User: The target is the protease inhibitor Inh from Pseudomonas.

Target sequence: MASSLVLPSRESLAGQWQLSSSSSPARTCVLELAAQPPMLTGDLECATELLGERPSGWEPTPDGLWLFDQQGSGLVHLNRDGAGYSVSRQQGELTLGRKSRD

Starting minibinder sequence: SEAERLVRLFERQARLAKRKSLRELRRDYRTLGSFVNLFASEVSKLSGEERAEYEKALPKIVKAFNEFKRVFEEAKRRAAAQ

Here is the predicted structure of the unmutated complex.
Amino acid sequence: MASSLVLPSRESLAGQWQLSSSSSPARTCVLELAAQPPMLTGDLECATELLGERPSGWEPTPDGLWLFDQQGSGLVHLNRDGAGYSVSRQQGELTLGRKSRD
Amino acid sequence: SEAERLVRLFERQARLAKRKSLRELRRDYRTLGSFVNLFASEVSKLSGEERAEYEKALPKIVKAFNEFKRVFEEAKRRAAAQ
Repeated sequence: MASSLVLPSRESLAGQWQLSSSSSPARTCVLELAAQPPMLTGDLECATELLGERPSGWEPTPDGLWLFDQQGSGLVHLNRDGAGYSVSRQQGELTLGRKSRD
Repeated sequence: SEAERLVRLFERQARLAKRKSLRELRRDYRTLGSFVNLFASEVSKLSGEERAEYEKALPKIVKAFNEFKRVFEEAKRRAAAQ
């Protein structure tokens, strides 16, 4: 038991999440992460406002979670941060947290 | 396996590289590069079957990363020539 290389399965991450930004703290976007195919659904209009582009897909990575557009190009990579993910950007901190902890 | 999923992630990004803008290439190159560095530095800390899986995956990851890098370097040269 030694490695910090953790690549969680898509199935373990599937479910409801909340996306928020420190620059718009009153706005929280509820998103659904689907495992197969790895799609983002839910309040994508809200997510587009926070991200600047419309997300469509996701993938777990060694360091966190990568969100993609419909063409498969990376939009943002969030780093592992406790039970969720976060990244600092020029527009503020972006946070993705599990809506249901259990 | 999770190692195979990581290989496919790199290979997909290498395939898509020619469609990306220079800004997208630069950002994704930094991200993919950090994964390669993390992977290379952490594999020796794994043991047993998991380590063997990742050691088999590493050359494929490096190959895909180098393909991505080639496209990125070409895009930089084209931008500099204009």

None of these binders has been made or tested, so the structures and binding effects are all predictions.

What happens when the binder has D to F at position 28 and S to F at position 34?

Expert: The pair is predicted to weaken binding. Both residues are in helix 2, where D28 rests against target W66 and S34 only grazes target D63. The variant cannot be placed reliably on the target, so the new contacts are unknown, and neither mutation can be singled out. The starting design remains the current lead.

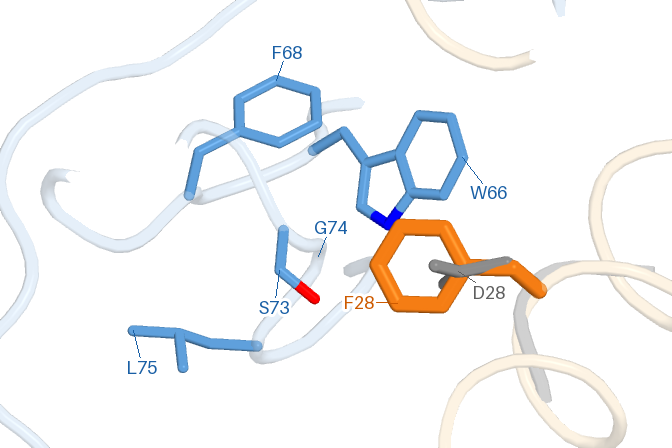
D to F at position 28, overlaid on the starting pose, with the old side chain gray, the new one orange, and target residues including W66, F68 and S73 blue. Only one of the repeated predictions is pictured each time, with dashes for its possible hydrogen bonds; the text goes by what most predictions agree on, which may be fewer bonds.

User: What about L to Y at position 9 with L to Q at position 38?

Expert: This variant is a poorer predicted binder and is set aside. In the current lead, L9 in helix 1 lies against target E59 and W66, while L38 in helix 2 meets target P62. Extra bulk at one site or polarity at the other could spoil that packing, but the variant's placement is too uncertain to tell.

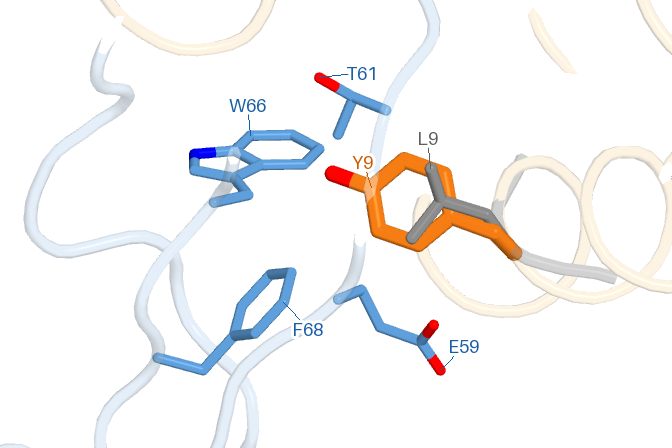
L to Y at position 9, overlaid on the starting pose near target E59, T61, W66 and F68.

User: And E to V at position 2 together with D to F at position 28?

Expert: Predicted affinity decreases, so neither is kept. E2 in helix 1 originally touches target L7, and the new contacts cannot be assigned with confidence. Both variants containing F28 fare badly, which hints that a ring fits poorly beside target W66, although that mutation never appears alone.

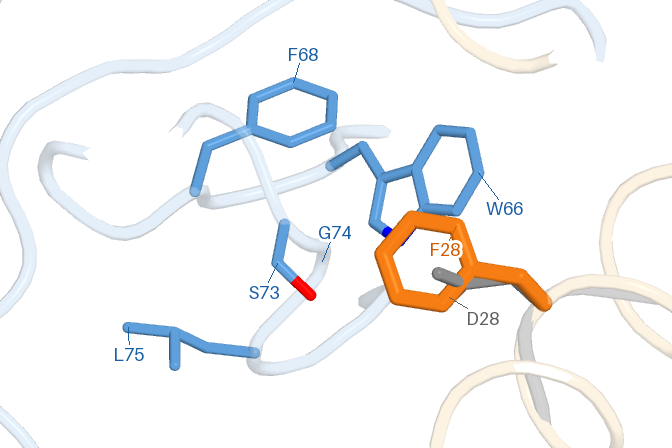
D to F at position 28 in this variant, overlaid on the starting pose near target W66, F68, S73, G74 and L75.

User: What does K to V at position 45 do?

Expert: Predicted binding is essentially unchanged, and K45 stays. Neither side chain makes a lasting target contact from this spot in helix 2, which probably explains the indifference. Elsewhere, helix 1 gains packing against target L7 and S9, while binder R27 loses touch with target L75.

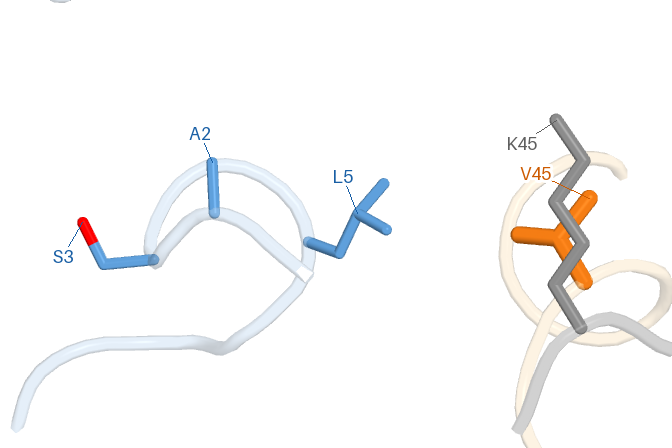
K to V at position 45, with target A2, S3 and L5.

User: How does K to L at position 20 fare?

Expert: It is predicted to boost binding greatly, and this variant becomes the current lead. K20, in the loop after helix 1, leans on target S73, whereas L20 only brushes target Q71 and S73. The gains appear nearby: binder R12 forms a salt bridge with target E59, binder L16 meets target Q71, and binder E24 meets target S73. Leucine may help its neighbours settle against the target, since its own contacts hardly explain so large an effect.

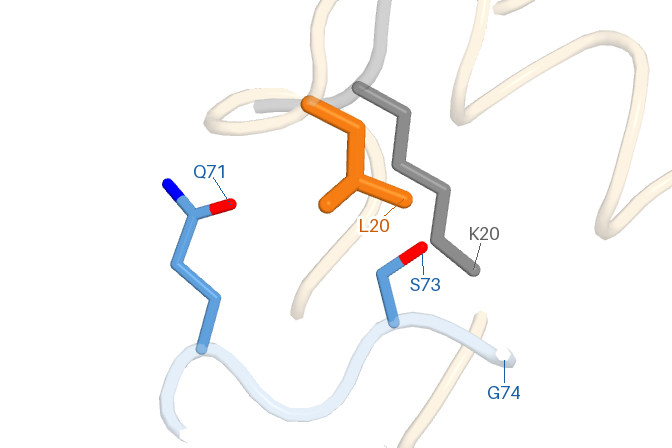
K to L at position 20, beside target Q71, S73 and G74.

User: What follows from Y to D at position 54?

Expert: The mutation is predicted to impair binding, so Y54 is retained. Its ring reaches from helix 3 to target L5, while aspartate makes no stable contact. Binder D28 also loses its packing against target S73. A short, charged side chain is probably a poor substitute for a ring covering an exposed leucine.

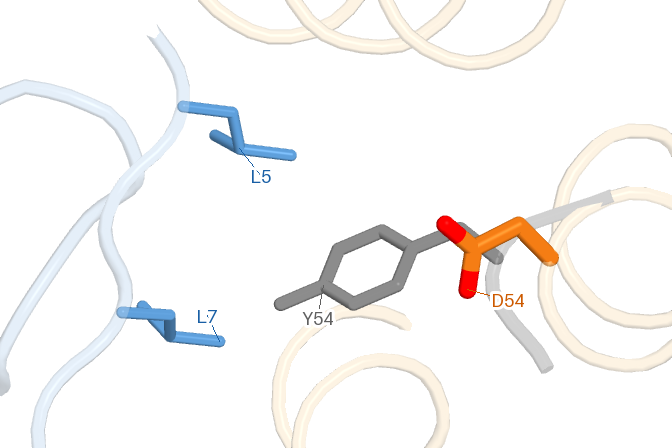
Y to D at position 54, with target L5 and L7.

User: And F to I at position 35?

Expert: Predicted affinity increases, and I35 joins L20 in the current lead. F35 in helix 2 touches target T61, P62, W66 and H77, while isoleucine keeps only T61 and P62 of that patch. Binder R27 also loses contacts with target S73 and G74. The contacts do not explain the gain, though a smaller hydrophobic side chain may fit more comfortably.

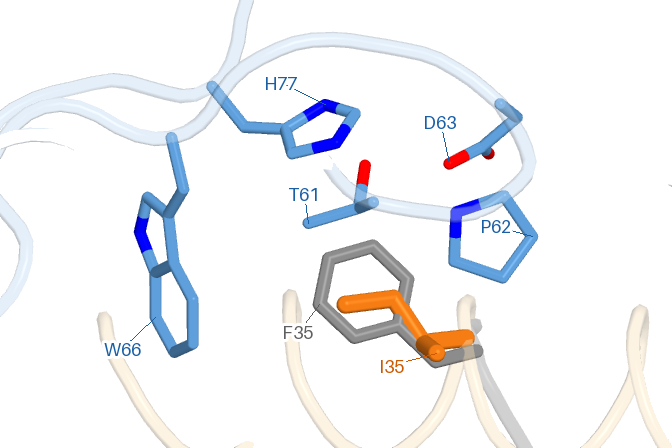
F to I at position 35, among target T61, P62, D63, W66 and H77.

User: What is the effect of E to I at position 24?

Expert: It is predicted to diminish binding and is dropped. E24 in helix 2 rests on target S73, close to the like charge of target D69. Isoleucine removes that repulsion but scarcely reaches the serine, and binder R5 loses contacts with target P8, E59 and P60. Removing the charge seems insufficient, perhaps because a nonpolar side chain offers this polar loop little.

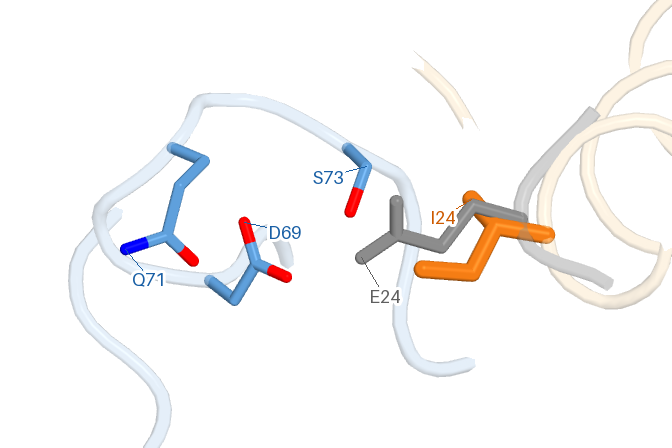
E to I at position 24, near target D69, Q71 and S73.

User: What about E to K at position 24 with L to N at position 46?

Expert: Together they are predicted to strengthen binding, and both enter the current lead. K24 replaces the repulsion with a salt bridge to target D69, hydrogen-bonds to target Q71 and still touches target S73. In the loop after helix 2, L46 meets target S3, whereas N46 lies against target L5 and hydrogen-bonds to its backbone. Both look chemically favorable, but their contributions cannot be separated.

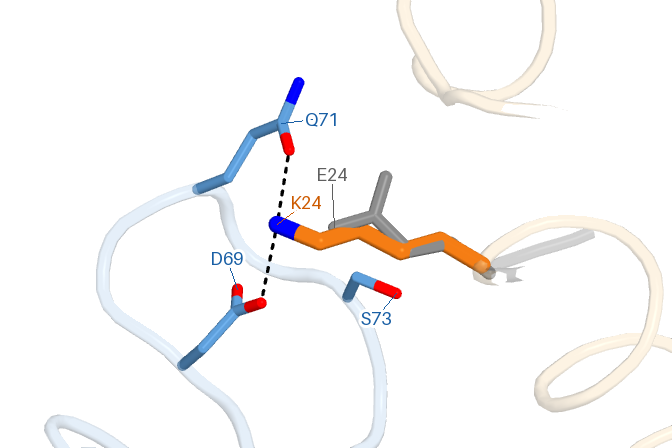
E to K at position 24, near target D69, Q71 and S73.

User: How do R to D at position 5 and K to R at position 24 compare?

Expert: They give a poorer predicted binder, so the current lead stands. Although R5 in helix 1 sits near the positive target R10, it forms a salt bridge with target E59 and a hydrogen bond to the backbone of target P60. D5 loses both. R24 keeps the lysine's contacts and adds a salt bridge to target E53, but binder L16, R19 and L20 all lose touch with target Q71. Either mutation could be responsible.

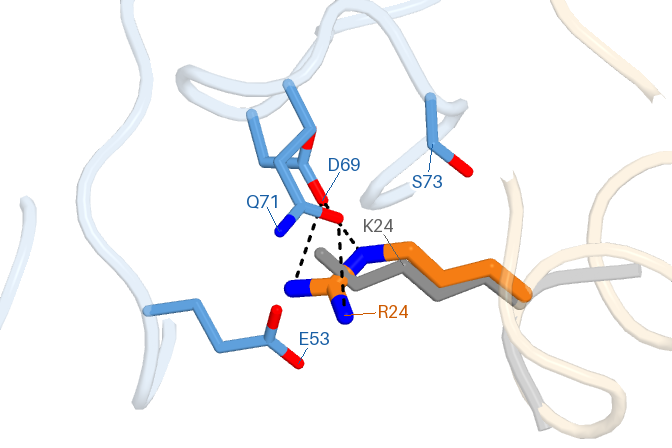
K to R at position 24, with target E53, D69, Q71 and S73.

User: What happens with I to W at position 35?

Expert: Predicted affinity decreases, and I35 stays. In the current lead it contacts target T61, P62 and W66. Tryptophan keeps those, reaches target H77 and hydrogen-bonds to target D63. However, binder L38 loses target D63, and binder N46 loses its hydrogen bond to target L5. Isoleucine outperforms both aromatic residues here, suggesting that fit matters more than reach.

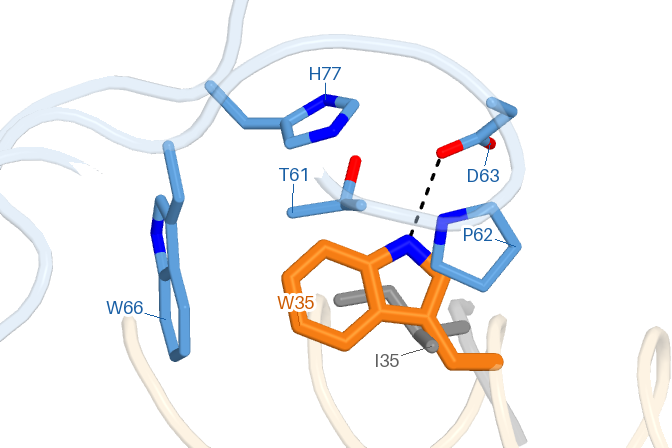
I to W at position 35, among target T61, P62, D63, W66 and H77.

User: And L to F at position 38?

Expert: Predicted binding stays about level, so L38 remains. Leucine touches target L5, P62 and D63, and phenylalanine keeps the latter two. Meanwhile, binder F39 gains packing against target L7 and P62, and binder E42 hydrogen-bonds to target S3. The gains and losses may offset one another.

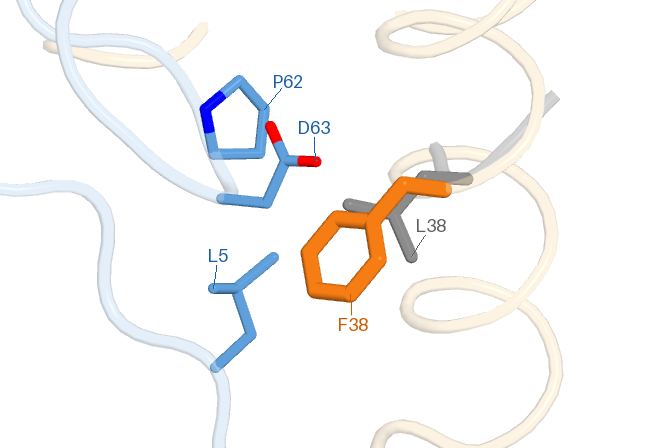
L to F at position 38, with target L5, P62 and D63.

User: What does R to E at position 23 do?

Expert: It makes no appreciable difference to predicted affinity and is not adopted. R23 in helix 2 forms a salt bridge with target E53, while glutamate has no persistent partner. That bridge appears dispensable, possibly because binder R27 also pairs with the same target residue.

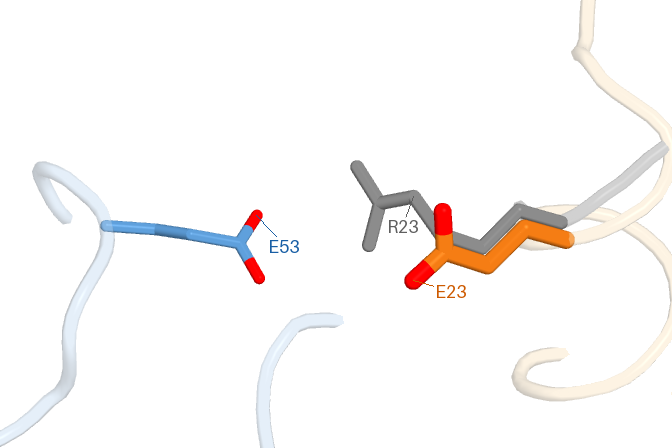
R to E at position 23, with target E53.

User: How about A to L at position 3?

Expert: The variant is predicted to bind about as well as the current lead, which keeps A3. Either residue only skims target L7 from the start of helix 1, so the longer side chain apparently finds little more to cover. Elsewhere, binder D28 gains contact with target W66 as binder I35 loses it, and binder N46 loses its hydrogen bond.

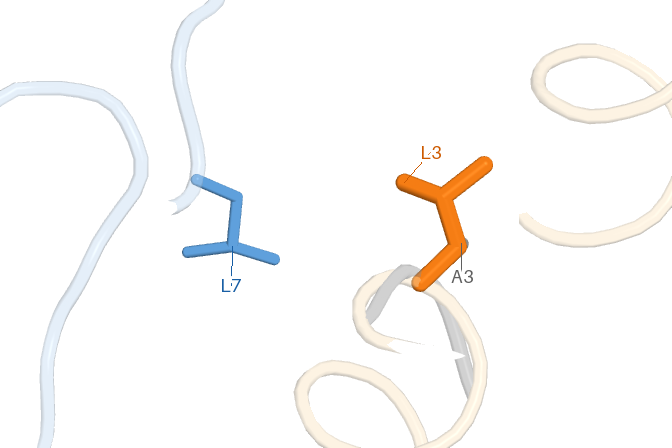
A to L at position 3, near target L7.

User: What comes of L to Y at position 38 with N to M at position 46?

Expert: Predicted binding holds steady, and neither is carried forward. Y38 keeps target P62 and D63 but lets go of target L5. M46 gives up the hydrogen bond to the target backbone while resting against target S3 and L5, and binder E42 gains hydrogen bonds to target S3. The flexible-looking N-terminal stretch of the target seems to accept more than one arrangement.

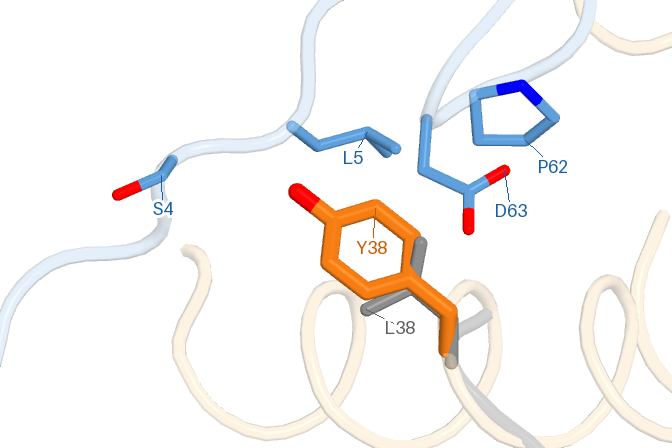
L to Y at position 38, with target S4, L5, P62 and D63.

User: And L to M at position 9 with R to Y at position 19?

Expert: The pair is neutral for predicted affinity, leaving the current lead in place. M9 covers target E59, W66 and F68 just as leucine does, consistent with their similar size and hydrophobicity. Position 19, at the end of helix 1, hydrogen-bonds to target Q71 through its backbone, and that bond survives the change of side chain.

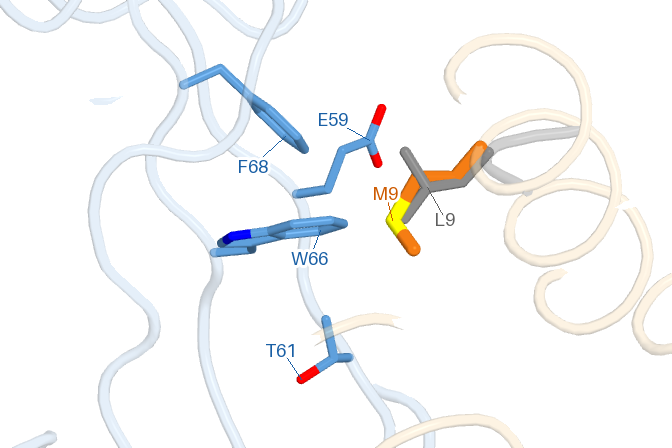
L to M at position 9, with target E59, W66 and F68.

User: What about L to R at position 20 with N to M at position 46?

Expert: This combination is predicted to weaken binding sharply and is rejected. L20 in the current lead lies against target Q71 and S73. R20 keeps the serine contact and hydrogen-bonds to the backbone of target G72, but binder L16 and R19 lose their hold on that loop. M46 loses the asparagine's hydrogen bond and only grazes target S3 and L5. A penalty for positive charge at position 20 would fit leucine's advantage over lysine, but this pair does not isolate it.

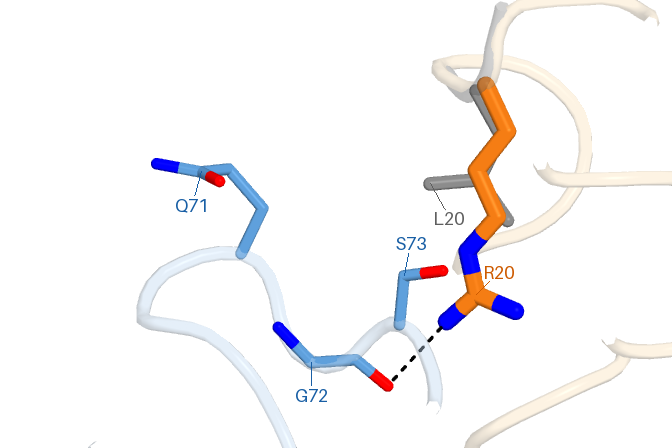
L to R at position 20, beside target Q71, G72 and S73.

User: How does L to N at position 9 fare with E to W at position 50?

Expert: Predicted affinity decreases steeply, so neither is kept. Where L9 spans target E59, W66 and F68, N9 reaches only the tryptophan. In helix 3, E50 has a glancing contact with target L5, and W50 has no consistent one. Binder L16 and L20 also lose target Q71, despite new contacts from binder F10 and Q13. A small polar residue may cover the aromatic patch poorly, though W50 could contribute too.

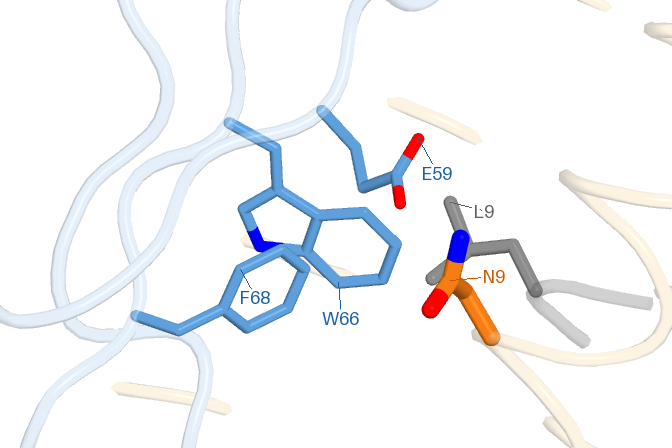
L to N at position 9, with target E59, W66 and F68.

User: What happens with R to Y at position 27 and Y to F at position 54?

Expert: They are predicted to impair binding, and the current lead is unchanged. R27 in helix 2 forms a salt bridge with target E53 and a hydrogen bond to the backbone of target G74. Y27 trades these for packing along target G74 to V76 and hydrogen bonds to the backbone of target V76 and H77. F54 keeps target L5 but loses target L7, and binder K24 swaps its hydrogen bond to target Q71 for a salt bridge to target E53. The decline cannot be assigned to either mutation.

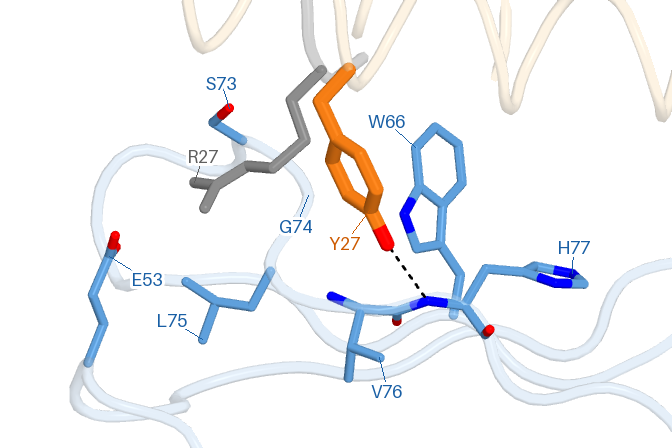
R to Y at position 27, with target E53, W66 and S73 through H77.

User: Which design comes out best overall?

Expert: It carries K to L at position 20, E to K at position 24, F to I at position 35 and L to N at position 46. It is a far better predicted binder than the start, and its interface is modelled with confidence.

Final sequence: SEAERLVRLFERQARLAKRLSLRKLRRDYRTLGSIVNLFASEVSKNSGEERAEYEKALPKIVKAFNEFKRVFEEAKRRAAAQ

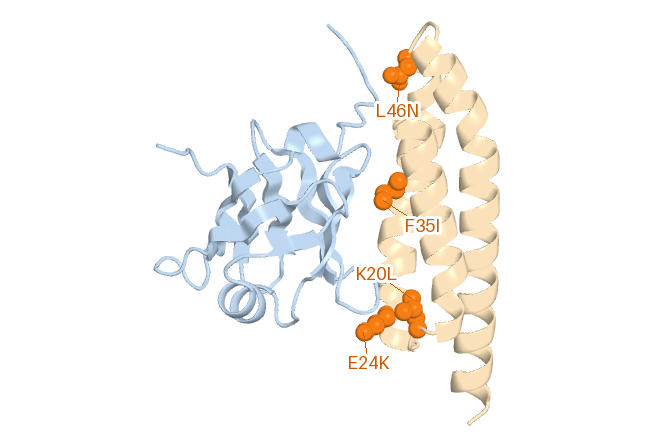
The whole final complex, with the target pale blue, the binder pale orange and the side chains that differ from the start as orange spheres.

User: What does this target want from a binder?

Expert: The predictions favor medium-sized hydrophobic side chains around target W66: leucine or methionine at binder position 9, and isoleucine at 35. Beside the target loop from D69 to G74, they favor leucine at binder position 20, the largest gain, and lysine at 24, which is supported only together with asparagine at 46. Near target L5 and L7, they favor tyrosine over aspartate at binder position 54. Binder R5 and R27, paired with target E59 and E53, look worth keeping, as does binder D28, though all are changed only in double mutations. Binder positions 3, 19, 23, 38 and 45 tolerate at least some substitution.

The predictions argue against aromatic residues at binder position 35, lysine at 20 and isoleucine at 24. Less certainly, they disfavor arginine at 20, asparagine or tyrosine at 9, and phenylalanine at 28. Overall, they favor side chains whose size and charge suit the local surface over those that simply touch more of it.